How can a small helical protein cover a patch of exposed nonpolar side chains while also accommodating the charges around it? That is the problem posed by this site on ribonuclease P protein component 2 from Methanocorpusculaceae. Alanines, a cysteine and a few larger hydrophobic residues lie among lysines, arginines and an aspartate. Burying the nonpolar groups is generally favorable, but any polar group that loses its water needs a new partner.

The target sequence is: MRPLPPTLRMNRRYILIEVMTDAQAPSQKELYQACASAVRDLFGDTGAAEIRPAVVWSDETYAVVRCSRGTEKKLTAALACVIKAGNLPANTVRFRTVKTSGTIRGAKAGIPCRDSPEGKSI

The starting design, a 67-residue minibinder, is: ENEFFREYVQELAEVVRELFPDPEDVEIFQQAVEFFATRPGGSEDDEELMEALARLFRYFLRKKLRN

Predicted structure:
Amino acid sequence: MRPLPPTLRMNRRYILIEVMTDAQAPSQKELYQACASAVRDLFGDTGAAEIRPAVVWSDETYAVVRCSRGTEKKLTAALACVIKAGNLPANTVRFRTVKTSGTIRGAKAGIPCRDSPEGKSI
Amino acid sequence: ENEFFREYVQELAEVVRELFPDPEDVEIFQQAVEFFATRPGGSEDDEELMEALARLFRYFLRKKLRN
Repeated sequence: MRPLPPTLRMNRRYILIEVMTDAQAPSQKELYQACASAVRDLFGDTGAAEIRPAVVWSDETYAVVRCSRGTEKKLTAALACVIKAGNLPANTVRFRTVKTSGTIRGAKAGIPCRDSPEGKSI
Repeated sequence: ENEFFREYVQELAEVVRELFPDPEDVEIFQQAVEFFATRPGGSEDDEELMEALARLFRYFLRKKLRN
């Protein structure tokens, strides 16, 4: 008998978040550090290794955060715990999850009134 | 009145509903938040109130998700 197909190999998921702040938007690196810290605070090193969060794109208002497939809910929970990023005080930044997708382009489609989803980000 | 606090409470409640199908879980969370919001000595500034809410939410999640 043939084993289950390996079509579900390593899959990633992408969560579009809105970065809610009255201050200047954090950099992509600062957003990653906030996200990674929140994941480690909530789930420890084991959870961080499972989730593998990364910020793959951001602009002044939005960011796309990558995670391992099946960890979307855990990442959403960790993102909801963030109340600061960068050198801004606590209560000055929050993340609101907007959309989850299997592709970066699909996640970016959740941004209101975007002319093109084709921008690439490092 | 802290508009950020109320908005954050609403966001967290929606996250609880999405993560946990048992409606009792969101009710327990909302009751805990109501208790914090109505405590005597409410001279907490907005920053302390938001930090306390984030700590409460993180505690709630750790109990539910780390099983």

The binder meets the site with its first and third helices. Each candidate carries one mutation made on the working design, meaning the best design so far, and is compared with it. All structures and outcomes here are computed predictions, not laboratory measurements.

The first candidate is Leu19→Glu, in the binder's first helix, where the leucine rests against the target's Lys73 and Ala77. It comes out behind in the prediction, and the starting design is kept. The mutant cannot be placed on the target with confidence. Glutamate might seem a natural partner for lysine, but the leucine probably uses the lysine's hydrocarbon stem and the alanine's methyl group, neither of which suits a carboxylate.

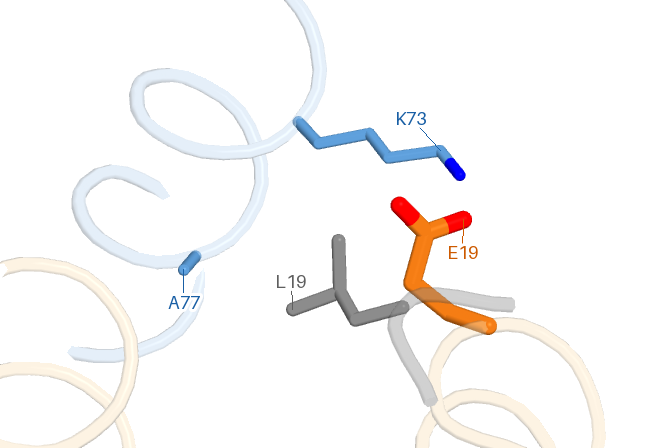
Leu19→Glu overlaid on the earlier design's pose, with the old side chain in gray, the new one in orange, and target residues Lys73 and Ala77 in blue. These views use one predicted model apiece and draw its polar contacts as dashes; a bond that most other predictions lack is treated as absent in the text.

Leu12→Phe enlarges a first-helix residue that sits on the target's Ala80. This candidate scores below the working design. No reliable arrangement of the complex emerges, which suggests that a rigid ring is hard to fit so close to the target helix.

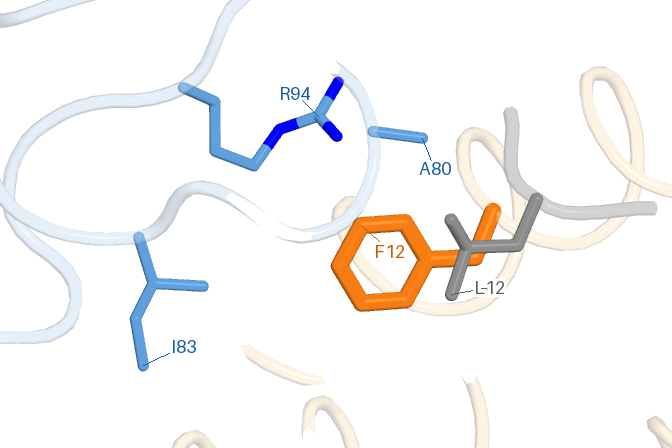
Leu12→Phe with the target's Ala80, Ile83 and Arg94.

Near the start of the same helix, Phe4→Trp replaces a ring that only grazes the target's Asn91 and Arg94. It underperforms in silico. The binder's position becomes uncertain, so contacts offer no explanation, though the larger indole may simply fit this edge poorly.

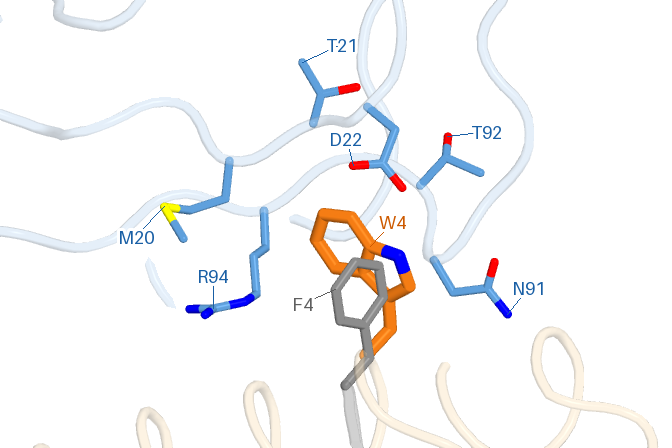
Phe4→Trp with target residues including Asn91, Thr92 and Arg94.

Leu19→Thr returns to the leucine lying against the target's Lys73 and Ala77. The mutation is expected to reduce affinity. The prediction settles on no dependable pose. Threonine is shorter, partly polar and less comfortable in a helix, and any of these traits could contribute.

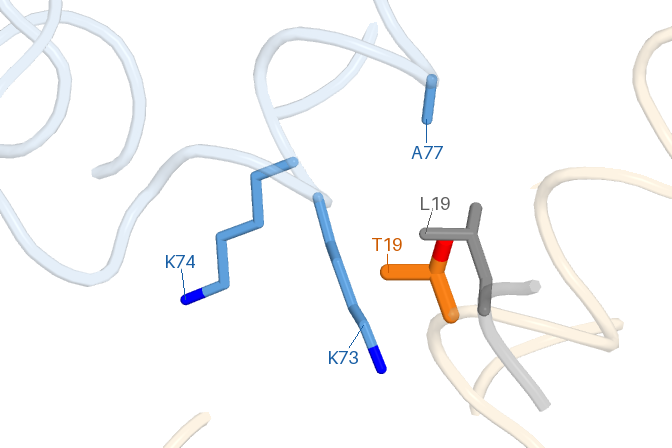
Leu19→Thr beside the target's Lys73, Lys74 and Ala77.

Toward the end of the third helix, Leu65→Met changes a residue whose only target partner is Phe43. The candidate comes out far ahead in the prediction and becomes the working design. Methionine keeps Phe43 and also reaches the target's Lys73, Lys74 and Ala77, although a backbone hydrogen bond from binder Asp46 to target Asn91 disappears. Its longer, unbranched chain probably follows a surface that the forked leucine cannot.

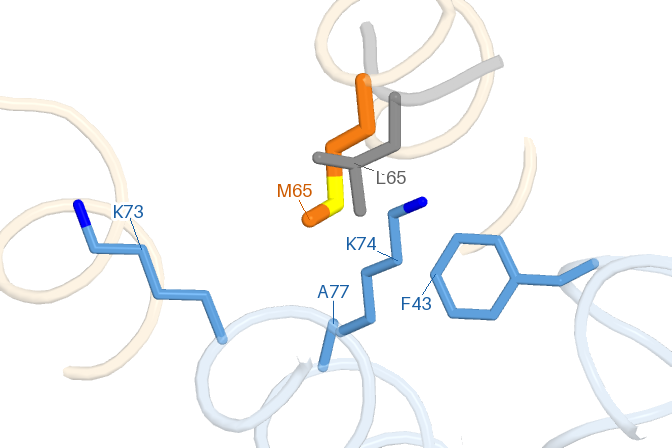
Leu65→Met among the target's Phe43, Lys73, Lys74 and Ala77.

With Met65 in place, Phe4→Arg swaps out a ring that now leans on the target's Asn91. It scores far below the working design. The complex is no longer confidently modelled, plausibly because the mutation gives up aromatic packing and brings a positive charge near the target's Arg94.

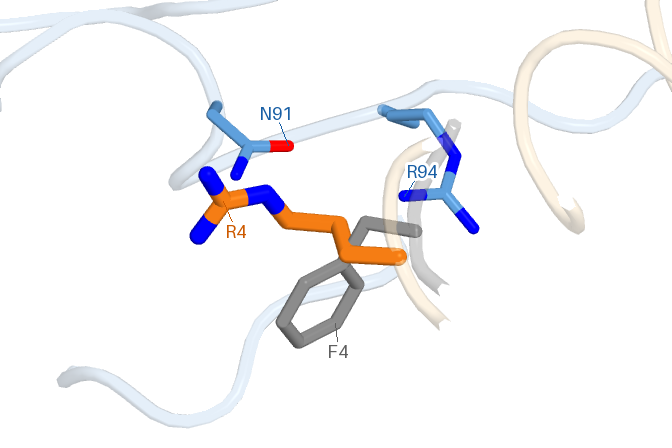
Phe4→Arg overlaid on the earlier pose, with the target's Asn91 and Arg94.

Leu12→Ile keeps the size of the side chain covering the target's Ala80 but moves its branch point toward the backbone. It underperforms by a wide margin in silico, and no trustworthy pose is found. Taken with the phenylalanine result, this suggests that position 12 depends on leucine's shape as well as its hydrophobicity.

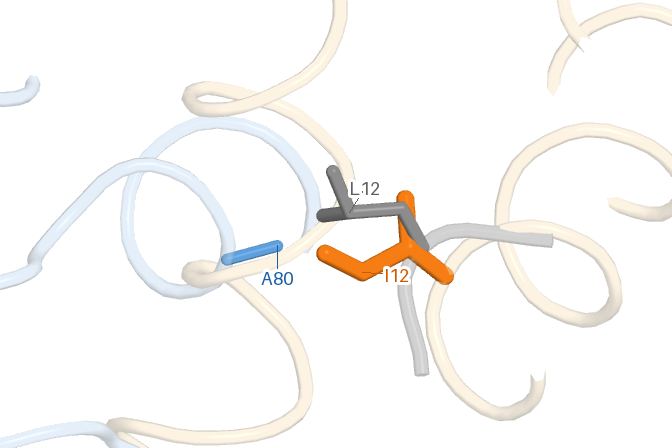
Leu12→Ile superimposed on the earlier pose, with the target's Ala80.

Glu18→Gln neutralizes a first-helix residue that just brushes the target's Thr97. The prediction is about level with the working design, so Glu18 stays. Glutamine makes only glancing contact with the target's Lys73 and Thr76, while binder Ala54 picks up target Ile83. Position 18 appears too peripheral for this charge to matter much.

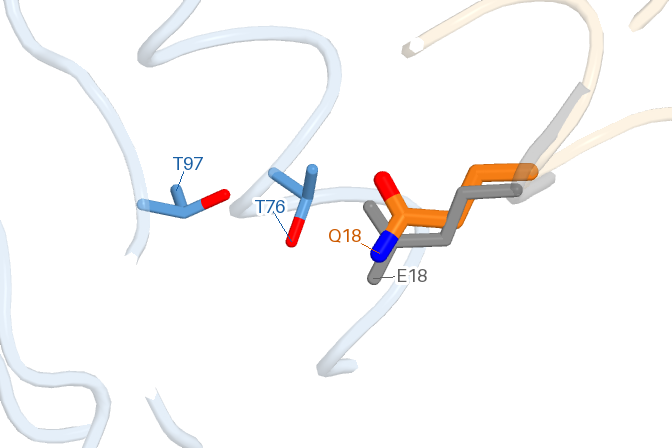
Glu18→Gln with the target's Thr76 and Thr97.

Glu11→Gln makes the same exchange at a first-helix residue that forms a salt bridge with the target's Arg94. This candidate outperforms the working design in silico, and Gln11 is carried forward. The glutamine hydrogen-bonds to Arg94 and to the backbone of the target's Phe95. An amide can both donate and accept hydrogen bonds, whereas a carboxylate only accepts them, which may explain why it suits this strand.

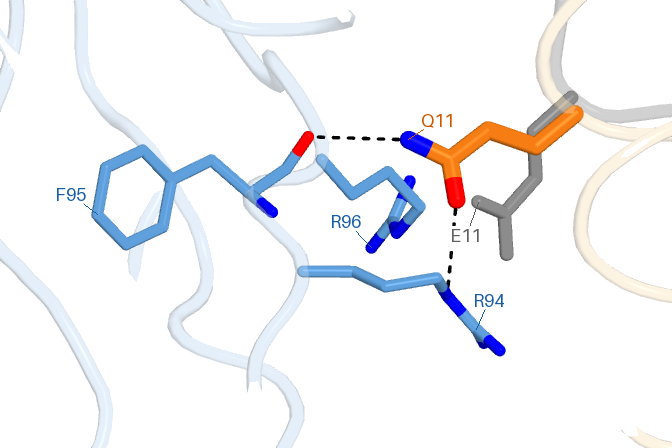
Glu11→Gln alongside the target's Arg94, Phe95 and Arg96.

Leu19→Phe puts an aromatic ring where leucine now touches the target's Lys73, Thr76 and Ala77. It falls far behind in the prediction. The binder has no well-defined placement, and since phenylalanine is also nonpolar, bulk or shape is the likely difficulty.

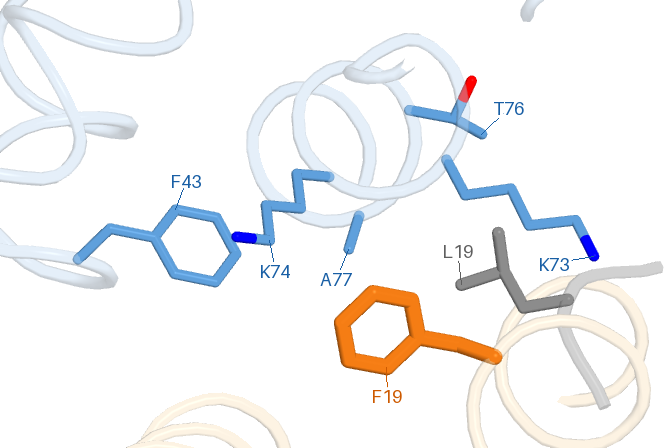
Leu19→Phe with the target's Phe43, Lys73, Lys74, Thr76 and Ala77.

Val15→Ala trims a first-helix side chain in contact with the target's Ala80. The mutation is expected to reduce affinity sharply, and it leaves the binding geometry unresolved. Because the target offers only a methyl group here, the binder probably has to supply the volume that closes the gap.

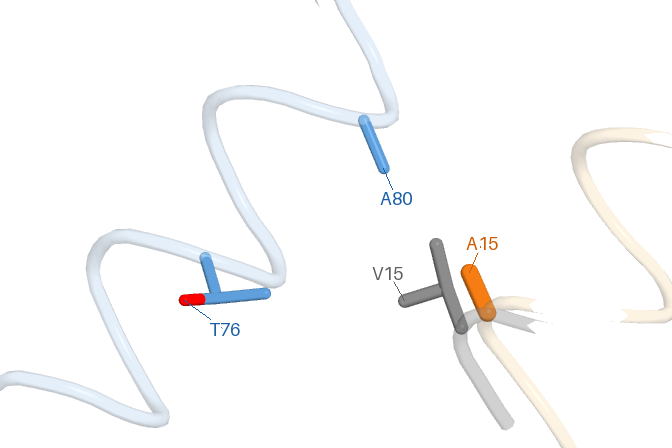
Val15→Ala overlaid on the earlier pose, with the target's Thr76 and Ala80.

Val15→Ile instead adds a carbon to the same valine over Ala80. It scores below the working design. Isoleucine retains Ala80 and also reaches the target's Thr76, so the contacts alone do not explain the decline. Valine may already fill the available space, with alanine too small and isoleucine somewhat crowded.

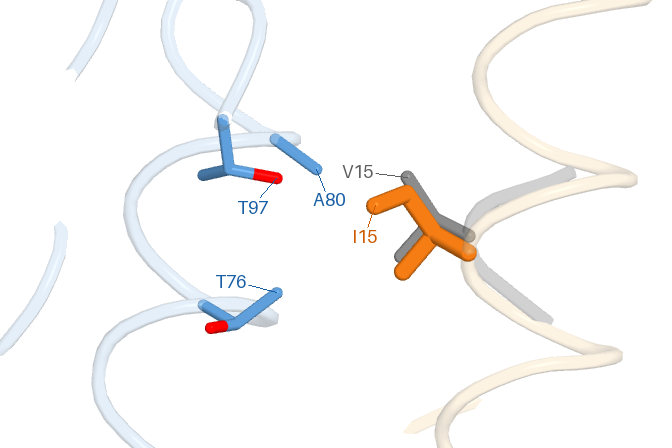
Val15→Ile with the target's Thr76, Ala80 and Thr97.

Tyr8→Leu alters a first-helix residue that hydrogen-bonds to the backbone of the target's Ala80 and lies against its Ile83 and Arg94. The candidate greatly underperforms in silico. No convincing complex is predicted. Leucine has neither the hydroxyl nor the broad ring, so it presumably cannot reproduce that combination of bonding and packing.

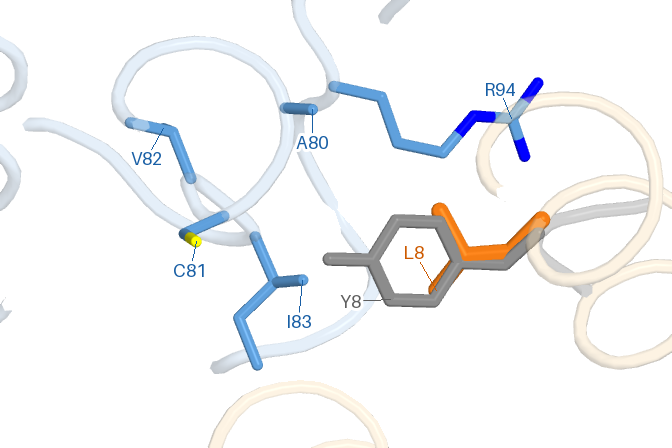
Tyr8→Leu superimposed on the earlier pose, with target residues including Ala80, Ile83 and Arg94.

In the third helix, Arg58→Ile replaces a long side chain that stretches across the target's Asp41, Leu42 and Cys81. It comes out far behind in the prediction. Isoleucine keeps only Cys81. Elsewhere, binder Glu47 and Glu51 lose their packing against target Ala90, and binder Met50 parts from target Asn91. Arginine's reach may help seat the whole helix.

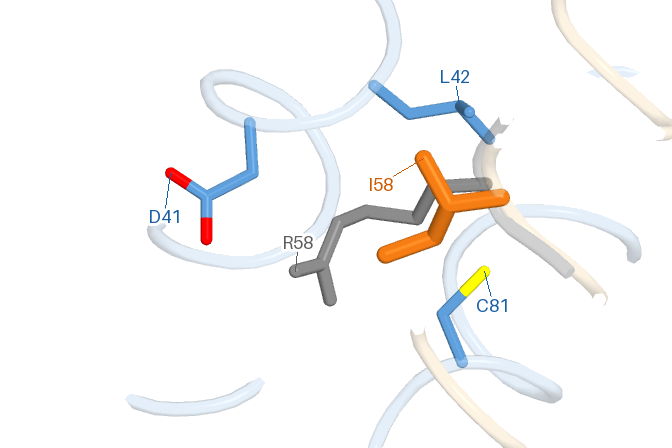
Arg58→Ile with the target's Asp41, Leu42 and Cys81.

Leu19→His offers a polar ring to the patch that leucine covers, formed by the target's Lys73, Thr76 and Ala77. It scores far below the working design, with no reliable pose to inspect. Glutamate, threonine, phenylalanine and histidine have all lost ground here, which points to a preference for a medium-sized aliphatic side chain.

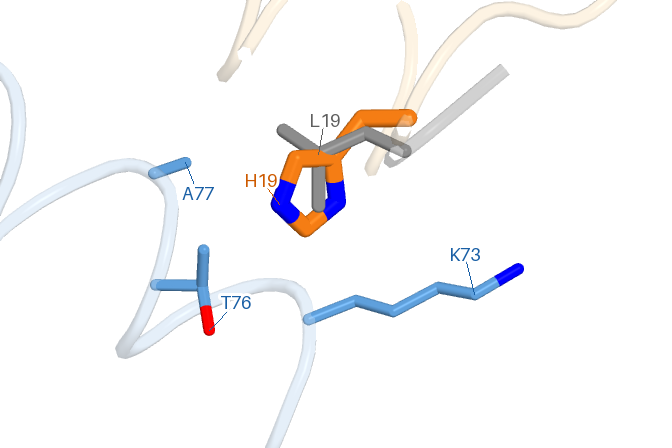
Leu19→His overlaid on the earlier pose, with the target's Lys73, Thr76 and Ala77.

Ala54→Val enlarges a third-helix residue that scarcely reaches the target's Cys81 and Ile83. The mutation is expected to enhance affinity and joins the working design. Valine now sits against both residues, and binder Gln11 gains contact with target Arg96. Meanwhile, binder Glu51 loses target Ile83, and binder Arg58 loses target Cys81. The likely benefit is that a compact nonpolar group fills space that alanine leaves open.

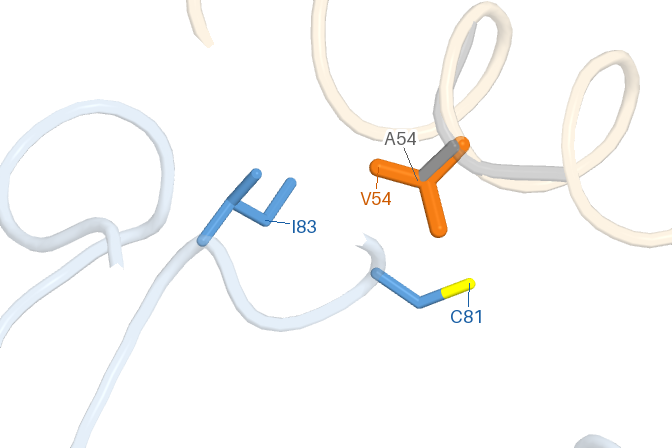
Ala54→Val beside the target's Cys81 and Ile83.

Tyr8→Lys puts a flexible, charged chain in place of the ring that bonds to the target's Ala80 backbone and contacts Ile83 and Arg94. It underperforms heavily in silico. Lysine hydrogen-bonds to the target backbone at Ala80 and Val82 and still touches Arg94, but it loses Ile83. Its binder neighbors shift too: Gln11 gives up its Arg94 bond and Arg96 contact while gaining Ala80, and Val15 moves from Ala80 to Ala77. Binder Glu51 also regains Ile83. As with leucine, the missing ring seems important, and backbone hydrogen bonds apparently cannot make up for it.

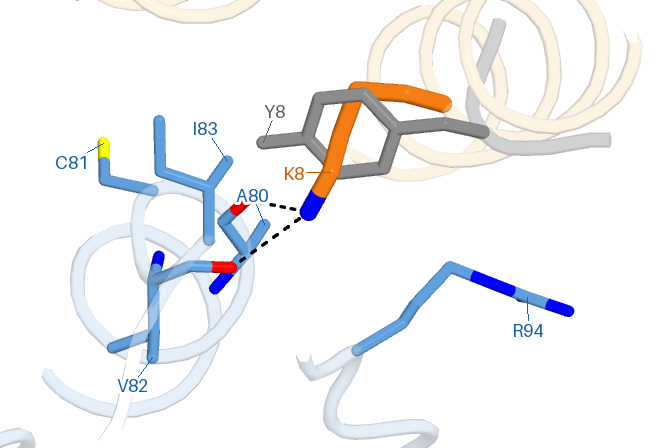
Tyr8→Lys with the target's Ala80, Cys81, Val82, Ile83 and Arg94.

Glu18→Gln is tried again, now in a design where the glutamate has no consistent target contact. The two are about even in the prediction, and the mutation is not kept. Glutamine only skims the target's Thr76 and Thr97, and binder Glu47 loses a hydrogen bond to the backbone of target Ala90. This again fits a position on the rim of the interface.

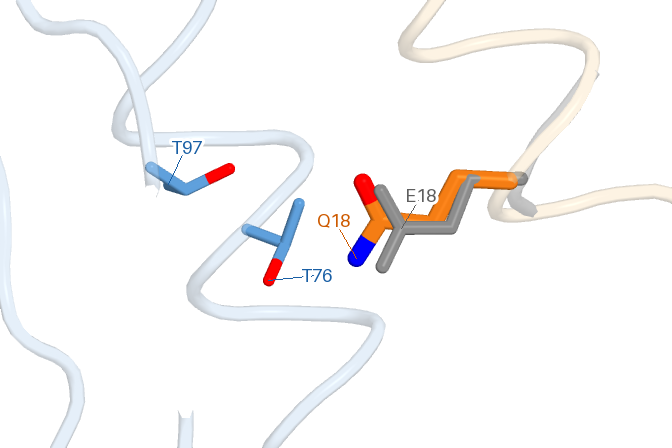
Glu18→Gln in the later design, with the target's Thr76 and Thr97.

The best design overall is Glu11→Gln/Ala54→Val/Leu65→Met, which scores far above the starting design and has a confidently predicted interface.

Its sequence is: ENEFFREYVQQLAEVVRELFPDPEDVEIFQQAVEFFATRPGGSEDDEELMEALVRLFRYFLRKKMRN

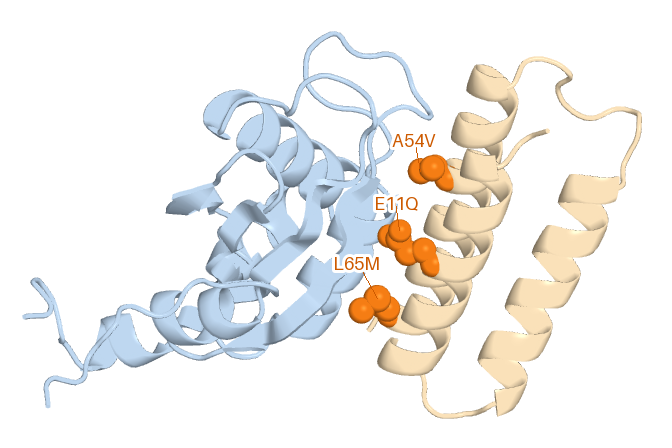
The final complex, with the target in pale blue, the binder in pale orange, and the side chains of Gln11, Val54 and Met65 as orange spheres.

The predictions favor a closely fitted nonpolar cover over the target's Ala77, Ala80, Cys81 and Ile83. On the binder's first helix, that means Leu12 and Val15 over Ala80, and Leu19 against Lys73, Thr76 and Ala77. Tyr8 adds both an aromatic ring and a hydrogen bond to the target backbone. Along the target's strand, an amide is preferred to an acid at binder position 11, while Phe4 lies across the target from Asn91 to Arg94 and Glu7 pairs with Arg94.

On the third helix, the predictions favor a compact hydrophobic residue such as valine at 54, arginine's long reach at 58, and a flexible methionine at 65. Binder Met50, Phe57 and Leu61 add packing, and Glu47, Glu51 and Arg62 add polar contacts, although none of these is tested by mutation.

The changes to avoid are polar or aromatic replacements at 19, a different shape at 12, a smaller or larger residue at 15, loss of the tyrosine at 8, tryptophan or arginine at 4, and a short branched chain at 58. In these models, the target rewards side chains that match its surface in size and shape more reliably than it rewards added hydrophobicity or extra contacts.